The target is the DUF5678 domain-containing protein from a Cloacimonadota bacterium, and the binder is a nanobody; residues are numbered sequentially along each chain.

Target sequence: MEPSCEKFLRSIEDTKWVIQNLDSIKKKFKGKFIAVLNRKVIAHHKNIESLMSEVESKFPDDVEFITTEFIGLKEIKVIL
Starting nanobody, the first running best: EVQLVESGGGLVQAGGSLRLSCVASGITSSPKRRAWYRQPPGNERDWVATIADGHTGYADSVKGRFTVSRDNAKNTLYLQMNSLEPEDTATYYCWDQRYAIWGQGTLVTVSS

Backbone model:
């Protein structure tokens, strides 16, 4: 299995993890953008630019496989 | 400022096809990864398809029937859905990794 394929499948699992654990994630990160890798919040910030800068610095080889979410105040009503 | 707007949903008979579009506005950086998700009535949001730099991936339930693509000049993500089944009935959402944002969704109903 190619390394990018494995990382890609893990990113899907990370997104499912956020959805399934949204209540606990909201308690800690309400109003923030979060980055998730391997079912862990590895960065969080109030604005997306700072979040992505941190992710690119810390995990340059994994950037496109990292799940990002806004833990919102409204309208993420659909699923989050 | 950054918005994703889905369109192309509707009612279709089983075996039919639909093409969904997701237009992004306010984008100031190159996208990294974009995806389609769907939420069937009364169920959790499920992953459908992803497109990233040189990669596409599909949920097993849609492989061979659905195709994700993107037109960067139009800032638009597409989902071509063929051989639709009633189990494909859901609200379909697009998602952008770079801005961590979801669209409002477009409803697809597949009747038998």
């Amino acid at each position: 299995m190619e390394p990018s394929c494995e990382k890609f499948l893990r990113s899907i699992e990370d997104t499912k993890w956020v959805i399934q654990n949204l209540d606990s994630i909201k308690k800690k990160f309400k109003g923030k953008f979060i980055a998730v890798l391997n079912r862990k919040v590895i960065a969080h910030h109030k604005n997306i630019e700072s979040l992505m800068s941190e992710v690119e610095s810390k995990f340059p080889d994994d950037v496109e496989f990292i799940t990002t979410e806004f833990i919102g105040l409204k309208e993420i009503k659909v699923i989050l | 400022e950054v918005q994703l707007v889905e369109s192309g949903g509707g009612l279709v008979q089983a075996g039919g096809s639909l093409r969904l579009s997701c237009v992004a506005s306010g984008i100031t950086s190159s996208p990294k990864r974009r995806a389609w998700y769907r939420q069937p009535p009364g169920n959790e949001r499920d992953w459908v398809a992803t497109i990233a730099d040189g990669h596409t991936g599909y949920a097993d339930s849609v492989k061979g029937r659905f195709t994700v693509s993107r037109d960067n000049a139009k800032n638009t993500l597409y989902l071509q859905m063929n051989s639709l089944e009633p189990e494909d009935t859901a609200t379909y959402y697009c998602w952008d990794q770079r801005y961590a944002i979801w669209g409002q969704g477009t409803l697809v109903t597949v009747s038998s």

Every structure and every outcome below is computed, not measured in an assay, so whether any of these designs really binds is unknown.

Step 1 is the mutation G57N in CDR2, and the modelled interaction gets much weaker. In the running best, G57 only grazes the target's F8. With N57 the model no longer settles on a trustworthy pose, so there are no new contacts to read. Glycine has no side chain, and a likely reason is that asparagine adds bulk where the loop sits close to the helix. The starting design stays the running best.

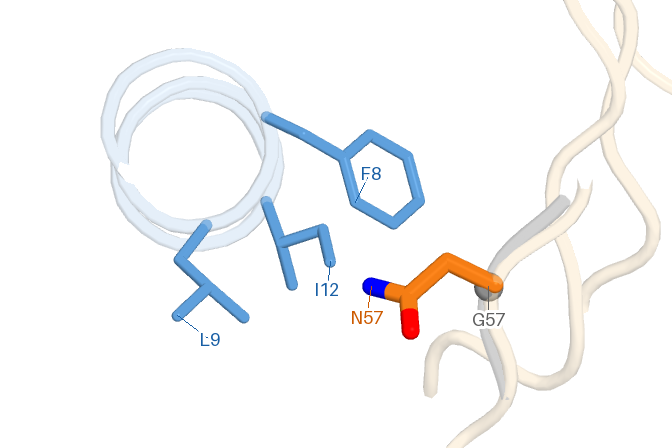
Close-up of G57N, laid onto the earlier design's pose, with the old side chain gray, the new one orange and the target's F8, L9 and I12 blue. These views use one predicted model apiece and draw its polar contacts as dashes; the text goes by what most predictions agree on, which may be fewer bonds.

Step 2 combines K32D in CDR1, A52L in CDR2 and Q97N in CDR3, and predicted binding is stronger. D32 loses K32's light contact with the target's E56 and V63. L52 now packs against F8, E64 and F65, where A52 made only slight contact with E64. N97 keeps a backbone hydrogen bond to T68 and uses its side chain to bond T68 and the backbone of I66, giving up Q97's bond to the backbone of V63. The whole pose shifts too: the binder's R33 gains a hydrogen bond to T15 but loses two to the backbone of E64 and I66. The larger greasy surface of L52 may help, but the three mutations are not separated here. All three carry forward in the new running best.

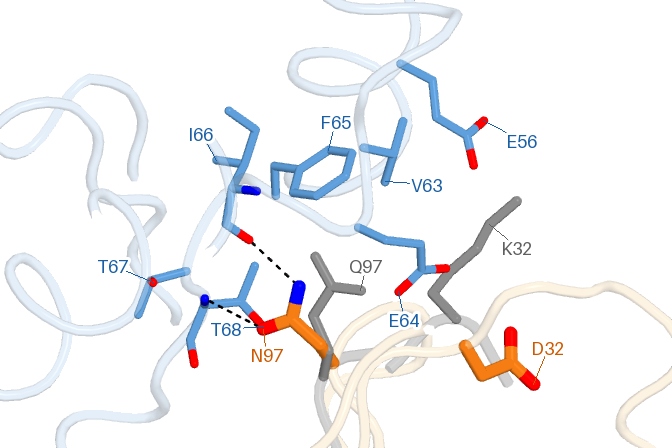
Close-up of K32D and Q97N, with the target's E56, V63, E64, F65, I66, T67 and T68.

Step 3 is L52V, and the design becomes far less likely to bind, by the model. L52 packs on the target's F8, E64 and F65; V52 leaves the complex without a dependable pose. Valine is also greasy but shorter, so it probably fills this contact less well. L52 stays.

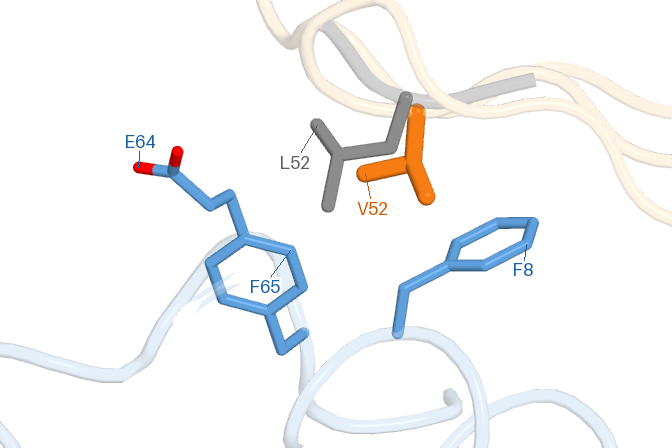
Close-up of L52V, with the target's F8, E64 and F65.

Step 4 joins H55N in CDR2 with R98P and Y99F in CDR3, and the combination is strongly disfavored by the calculation. Before the change, H55 packs on the target's C5 and F8, R98 forms a salt bridge with E56, and Y99 brushes I48. Afterwards none of the three has a reliably placed contact. Proline cannot carry arginine's positive charge, which may matter, but the drop belongs to the trio as a whole. The running best is unchanged.

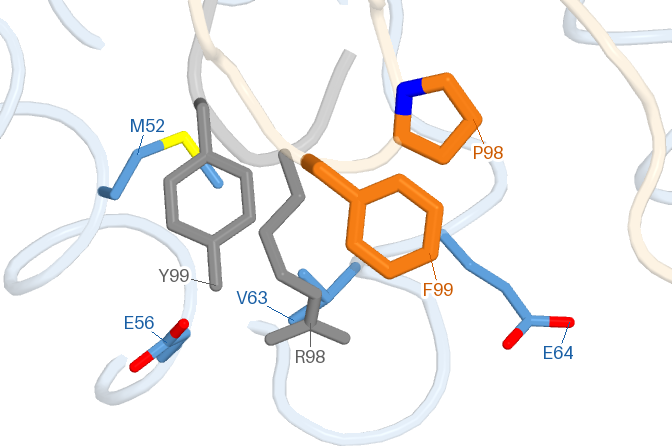
Close-up of R98P and Y99F, with the target's M52, E56, V63 and E64.

Step 5 tests R98T alone, and predicted affinity falls sharply. The salt bridge from R98 to the target's E56 has no counterpart in threonine, which is short and uncharged, and the modelled pose is no longer firm. Losing that charge pairing is the plausible cause. R98 is kept.

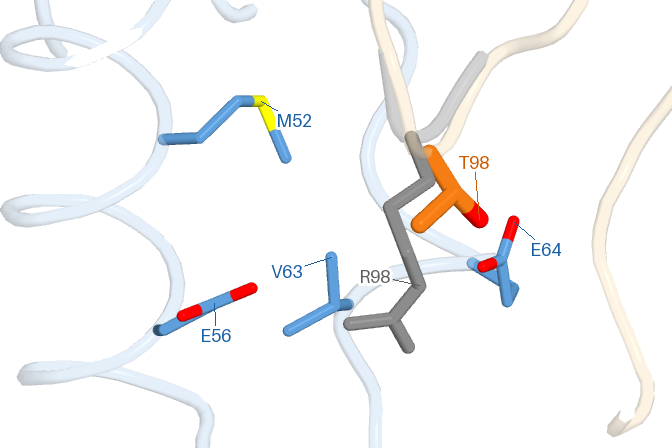
Close-up of R98T, laid onto the earlier design's pose, with the target's M52, E56, V63 and E64.

Step 6 returns to the CDR2 glycine with G57S, and predicted binding is much weaker. Serine is smaller than the asparagine of step 1, yet it too leaves the model unsure where the binder sits. This fits the idea that the spot beside the target's F8 has little room for any side chain. G57 remains.

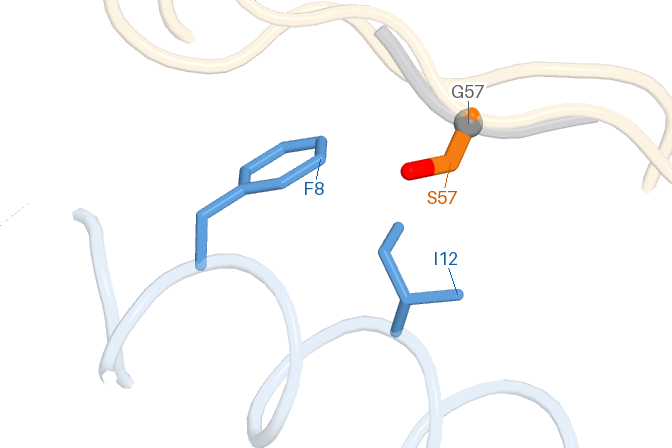
Close-up of G57S, laid onto the earlier design's pose, with the target's F8 and I12.

Step 7 brings together T56I in CDR2 with R98Q and A100M in CDR3, and the modelled interaction weakens greatly. T56 makes only passing contact with the target's F8, R98 holds its salt bridge to E56, and A100 packs on F33 and I48. No convincing pose survives the change. Glutamine is polar but neutral, so the lost charge is again a reasonable suspect, though the other two mutations could contribute. None is carried forward.

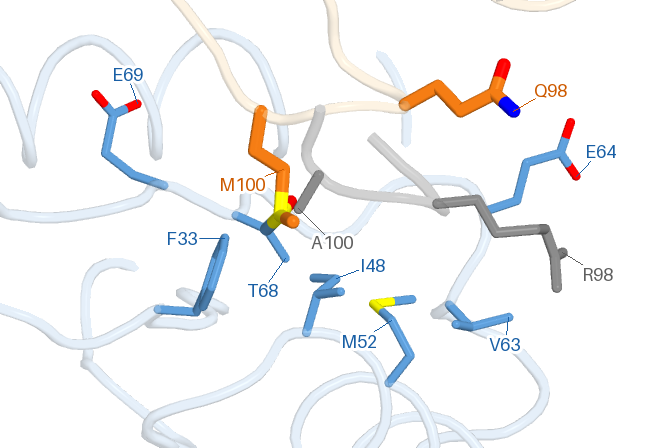
Close-up of R98Q and A100M, with the target's F33, I48, M52, V63, E64, T68 and E69.

Step 8 is L52I, and the calculation disfavors it heavily. Isoleucine matches leucine in size and greasiness but branches closer to the backbone. Since the complex loses its well-defined pose, the shape of the side chain against the target's F8, E64 and F65 seems to matter, not just its oiliness. The running best keeps L52.

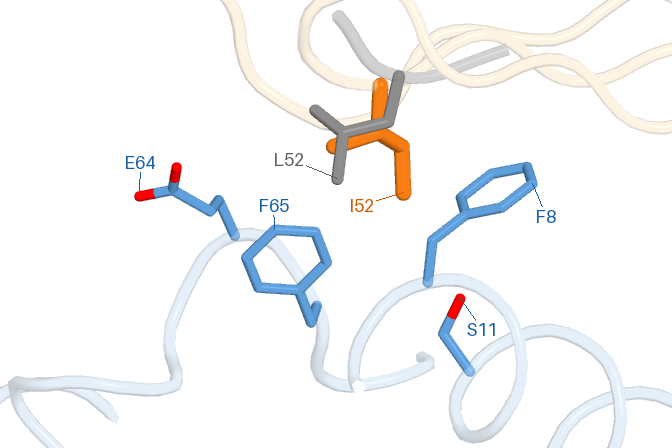
Close-up of L52I, with the target's F8, S11, E64 and F65.

Step 9 is H55D, and the design is much less likely to bind, by the model. H55 lies in CDR2, where its ring packs on the target's C5 and F8. Aspartate is smaller, negatively charged and has no ring, so it probably cannot replace that packing; its own position is not confidently modelled. H55 stays in place.

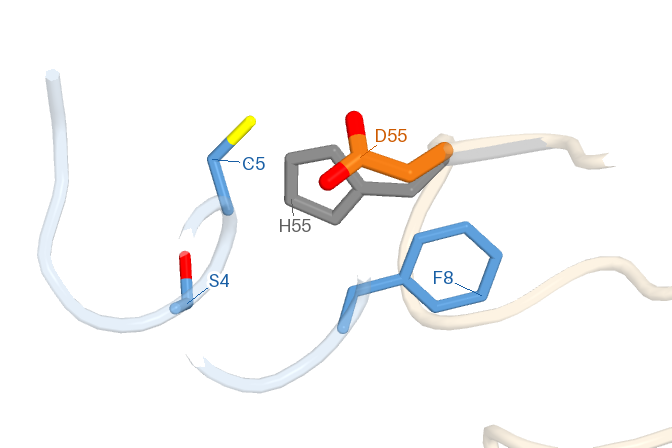
Close-up of H55D, laid onto the earlier design's pose, with the target's S4, C5 and F8.

Step 10 is T50V, also in CDR2, and predicted affinity drops steeply. T50 packs on the target's F8 and I12. Valine is nearly the same size but lacks threonine's hydroxyl, so the loss of polarity may be to blame. The contacts show no hydrogen bond from T50 to the target, however, and leave the size of the effect unexplained. T50 is retained.

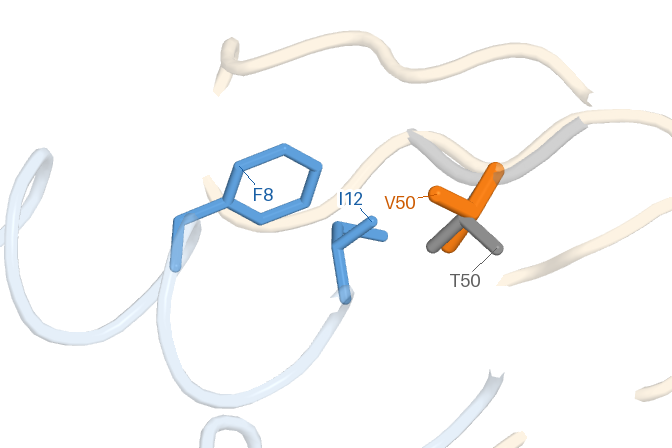
Close-up of T50V, laid onto the earlier design's pose, with the target's F8 and I12.

Step 11 is P31S in CDR1, and predicted binding gets stronger. Both P31 and S31 touch the target's E64 only lightly, and elsewhere the binder's W102 stops packing on I76. Nothing in these contacts accounts for the gain; serine's greater flexibility might ease the loop into place, but that is a guess. S31 joins the running best.

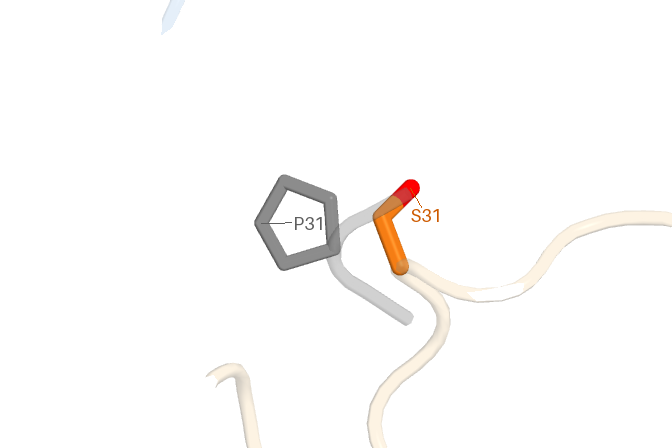
Close-up of P31S, with no target residue near enough to be drawn.

Step 12 is L52F, and the modelled interaction becomes far weaker. This time the new residue is placed, and F52 packs on the same target residues as L52: F8, E64 and F65. The pose shifts, though, and R33 loses its hydrogen bond to T15. The bulkier, flat ring may push the binder out of its earlier position. L52 stays.

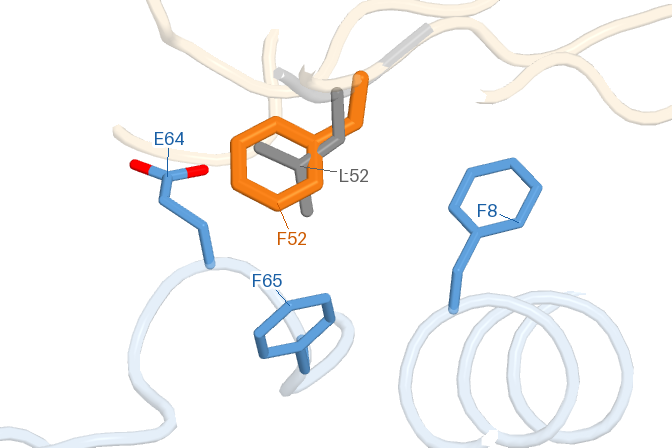
Close-up of L52F, with the target's F8, E64 and F65.

Step 13 is W95R in CDR3, and predicted binding is essentially unchanged. W95 grazes the target's T68 and E69. R95 makes a salt bridge with E69 and a side-chain hydrogen bond to the backbone of T68, while N97 no longer packs on T68. The new charge pairing looks attractive, but it may be offset by such losses. With no clear gain, W95 remains in the running best.

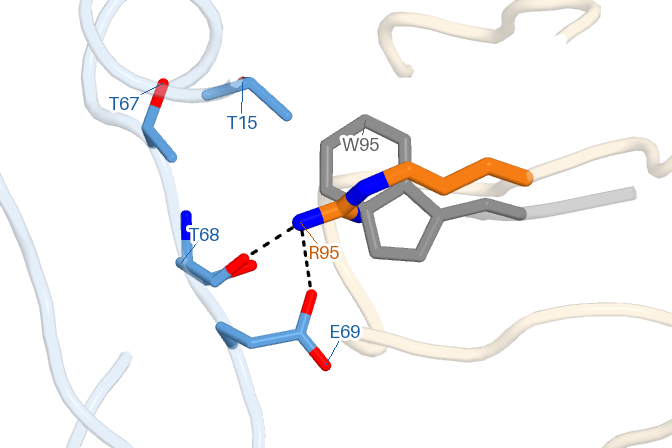
Close-up of W95R, with the target's T15, T67, T68 and E69.

Step 14 combines S31D in CDR1 with R98H and Y99F in CDR3, and the calculation strongly disfavors the set. S31 barely meets the target's E64, R98 packs on M52 and bridges to E56, and Y99 skims F33 and I48. The altered design has no pose worth trusting. Histidine is shorter than arginine and usually mostly neutral, so it may be a poor partner for E56, but the three effects cannot be told apart. All are dropped.

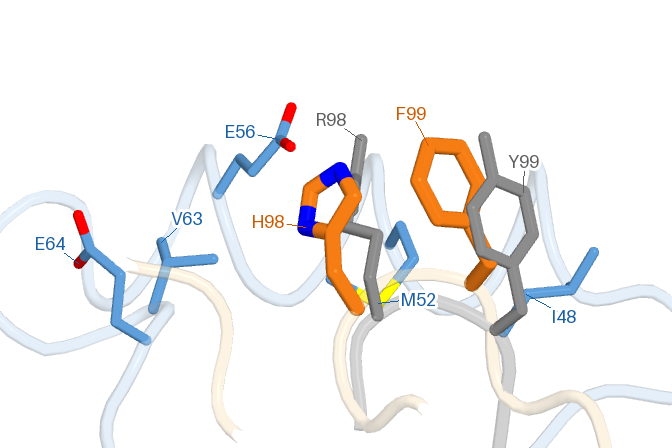
Close-up of R98H and Y99F, with the target's I48, M52, E56, V63 and E64.

Step 15 puts T50I and L52M in CDR2 together with N97K in CDR3, and predicted binding is far weaker. T50 packs on the target's F8, and L52 on F8, E64 and F65. N97 hydrogen-bonds with E64, I66 and T68. None of these contacts can be confirmed in the variant. Lysine is longer and charged, which may not suit N97's compact site, but blame cannot be divided among the three. The running best stands.

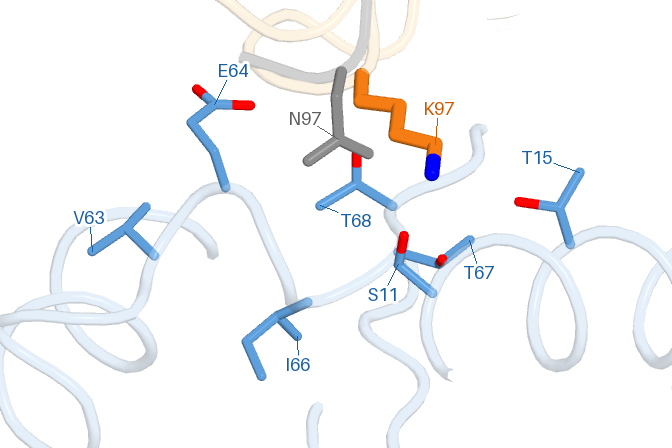
Close-up of N97K, laid onto the earlier design's pose, with the target's S11, T15, V63, E64, I66, T67 and T68.

Step 16 groups R33W in CDR1 with T56A and G57M in CDR2, and predicted affinity falls a long way. R33 hydrogen-bonds to the target's T15 and T67 and to the backbone of E64, while T56 and G57 lie lightly against F8. The model finds no secure arrangement for the new trio. Tryptophan lacks arginine's charge and most of its hydrogen-bonding capacity, and methionine adds bulk at the glycine, so either could hurt. The earlier residues all stay.

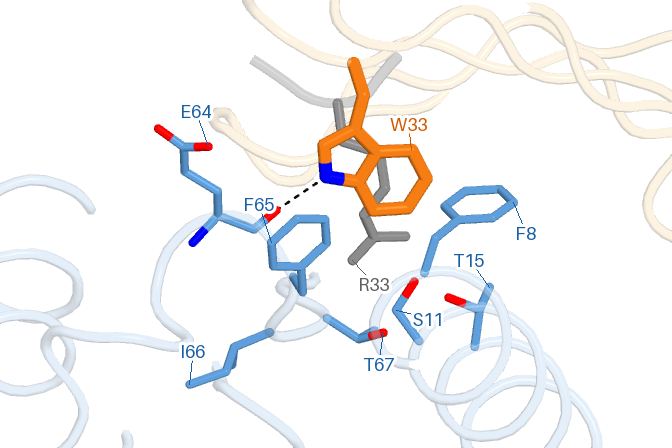
Close-up of R33W, with the target's F8, S11, T15, E64, F65, I66 and T67.

Step 17 is W95N in CDR3, and the design is more likely to bind, by the model. W95's light touch on the target's T68 and E69 disappears, and N95 makes no steady contact of its own. Q39 starts to pack on V78, while R33 loses its hydrogen bond to T15. One possible reading is that a small polar residue suits this edge better than a large, barely used aromatic one, but the contacts do not settle it. N95 enters the running best.

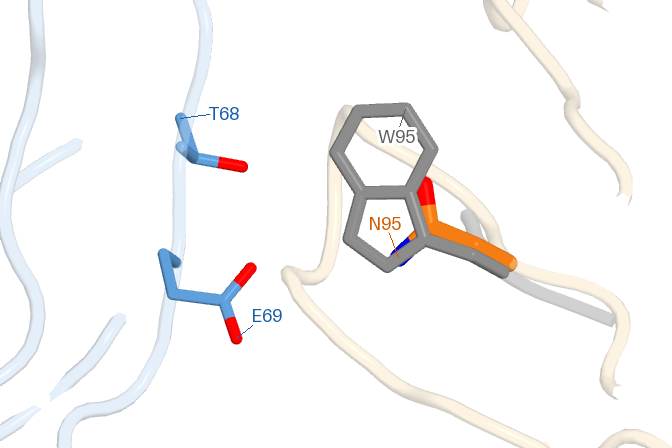
Close-up of W95N, with the target's T68 and E69.

The overall best is therefore the design carrying S31, D32, L52, N95 and N97, whose predicted binding is far stronger than the starting design's.

Final nanobody sequence: EVQLVESGGGLVQAGGSLRLSCVASGITSSSDRRAWYRQPPGNERDWVATILDGHTGYADSVKGRFTVSRDNAKNTLYLQMNSLEPEDTATYYCNDNRYAIWGQGTLVTVSS

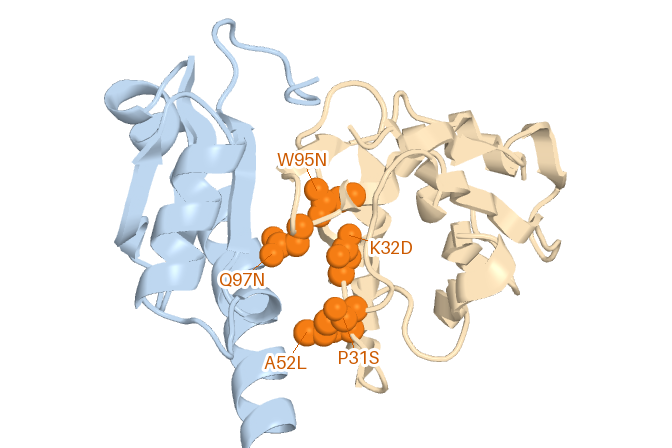
The whole final complex, with the target pale blue, the binder pale orange and the side chains that differ from the start shown as orange spheres.

For this target, the predictions favor a CDR2 that fits closely against F8 and its neighbors. Position 52 wants leucine: valine, isoleucine and phenylalanine each fail alone, and methionine fails in company. Position 50 wants threonine over valine, position 55 histidine over aspartate, and position 57 glycine, since asparagine and serine each fail there alone. In CDR3, position 98 wants a long, positively charged arginine to pair with E56; threonine fails alone, and proline, glutamine and histidine fail within combinations. N97 offers compact hydrogen bonding to I66 and T68, and R33 in CDR1 does similar work at S11, T67 and E64, although neither has been tested by a single mutation. Position 95 is more tolerant: arginine changes little and asparagine helps. Serine is favored over proline at position 31, for reasons the contacts do not show. D32 arrived with two other mutations and sits near the like-charged E64, so its own value remains open. What to avoid, by these predictions, is bulk at G57, a reshaped side chain at L52 and the loss of positive charge at R98.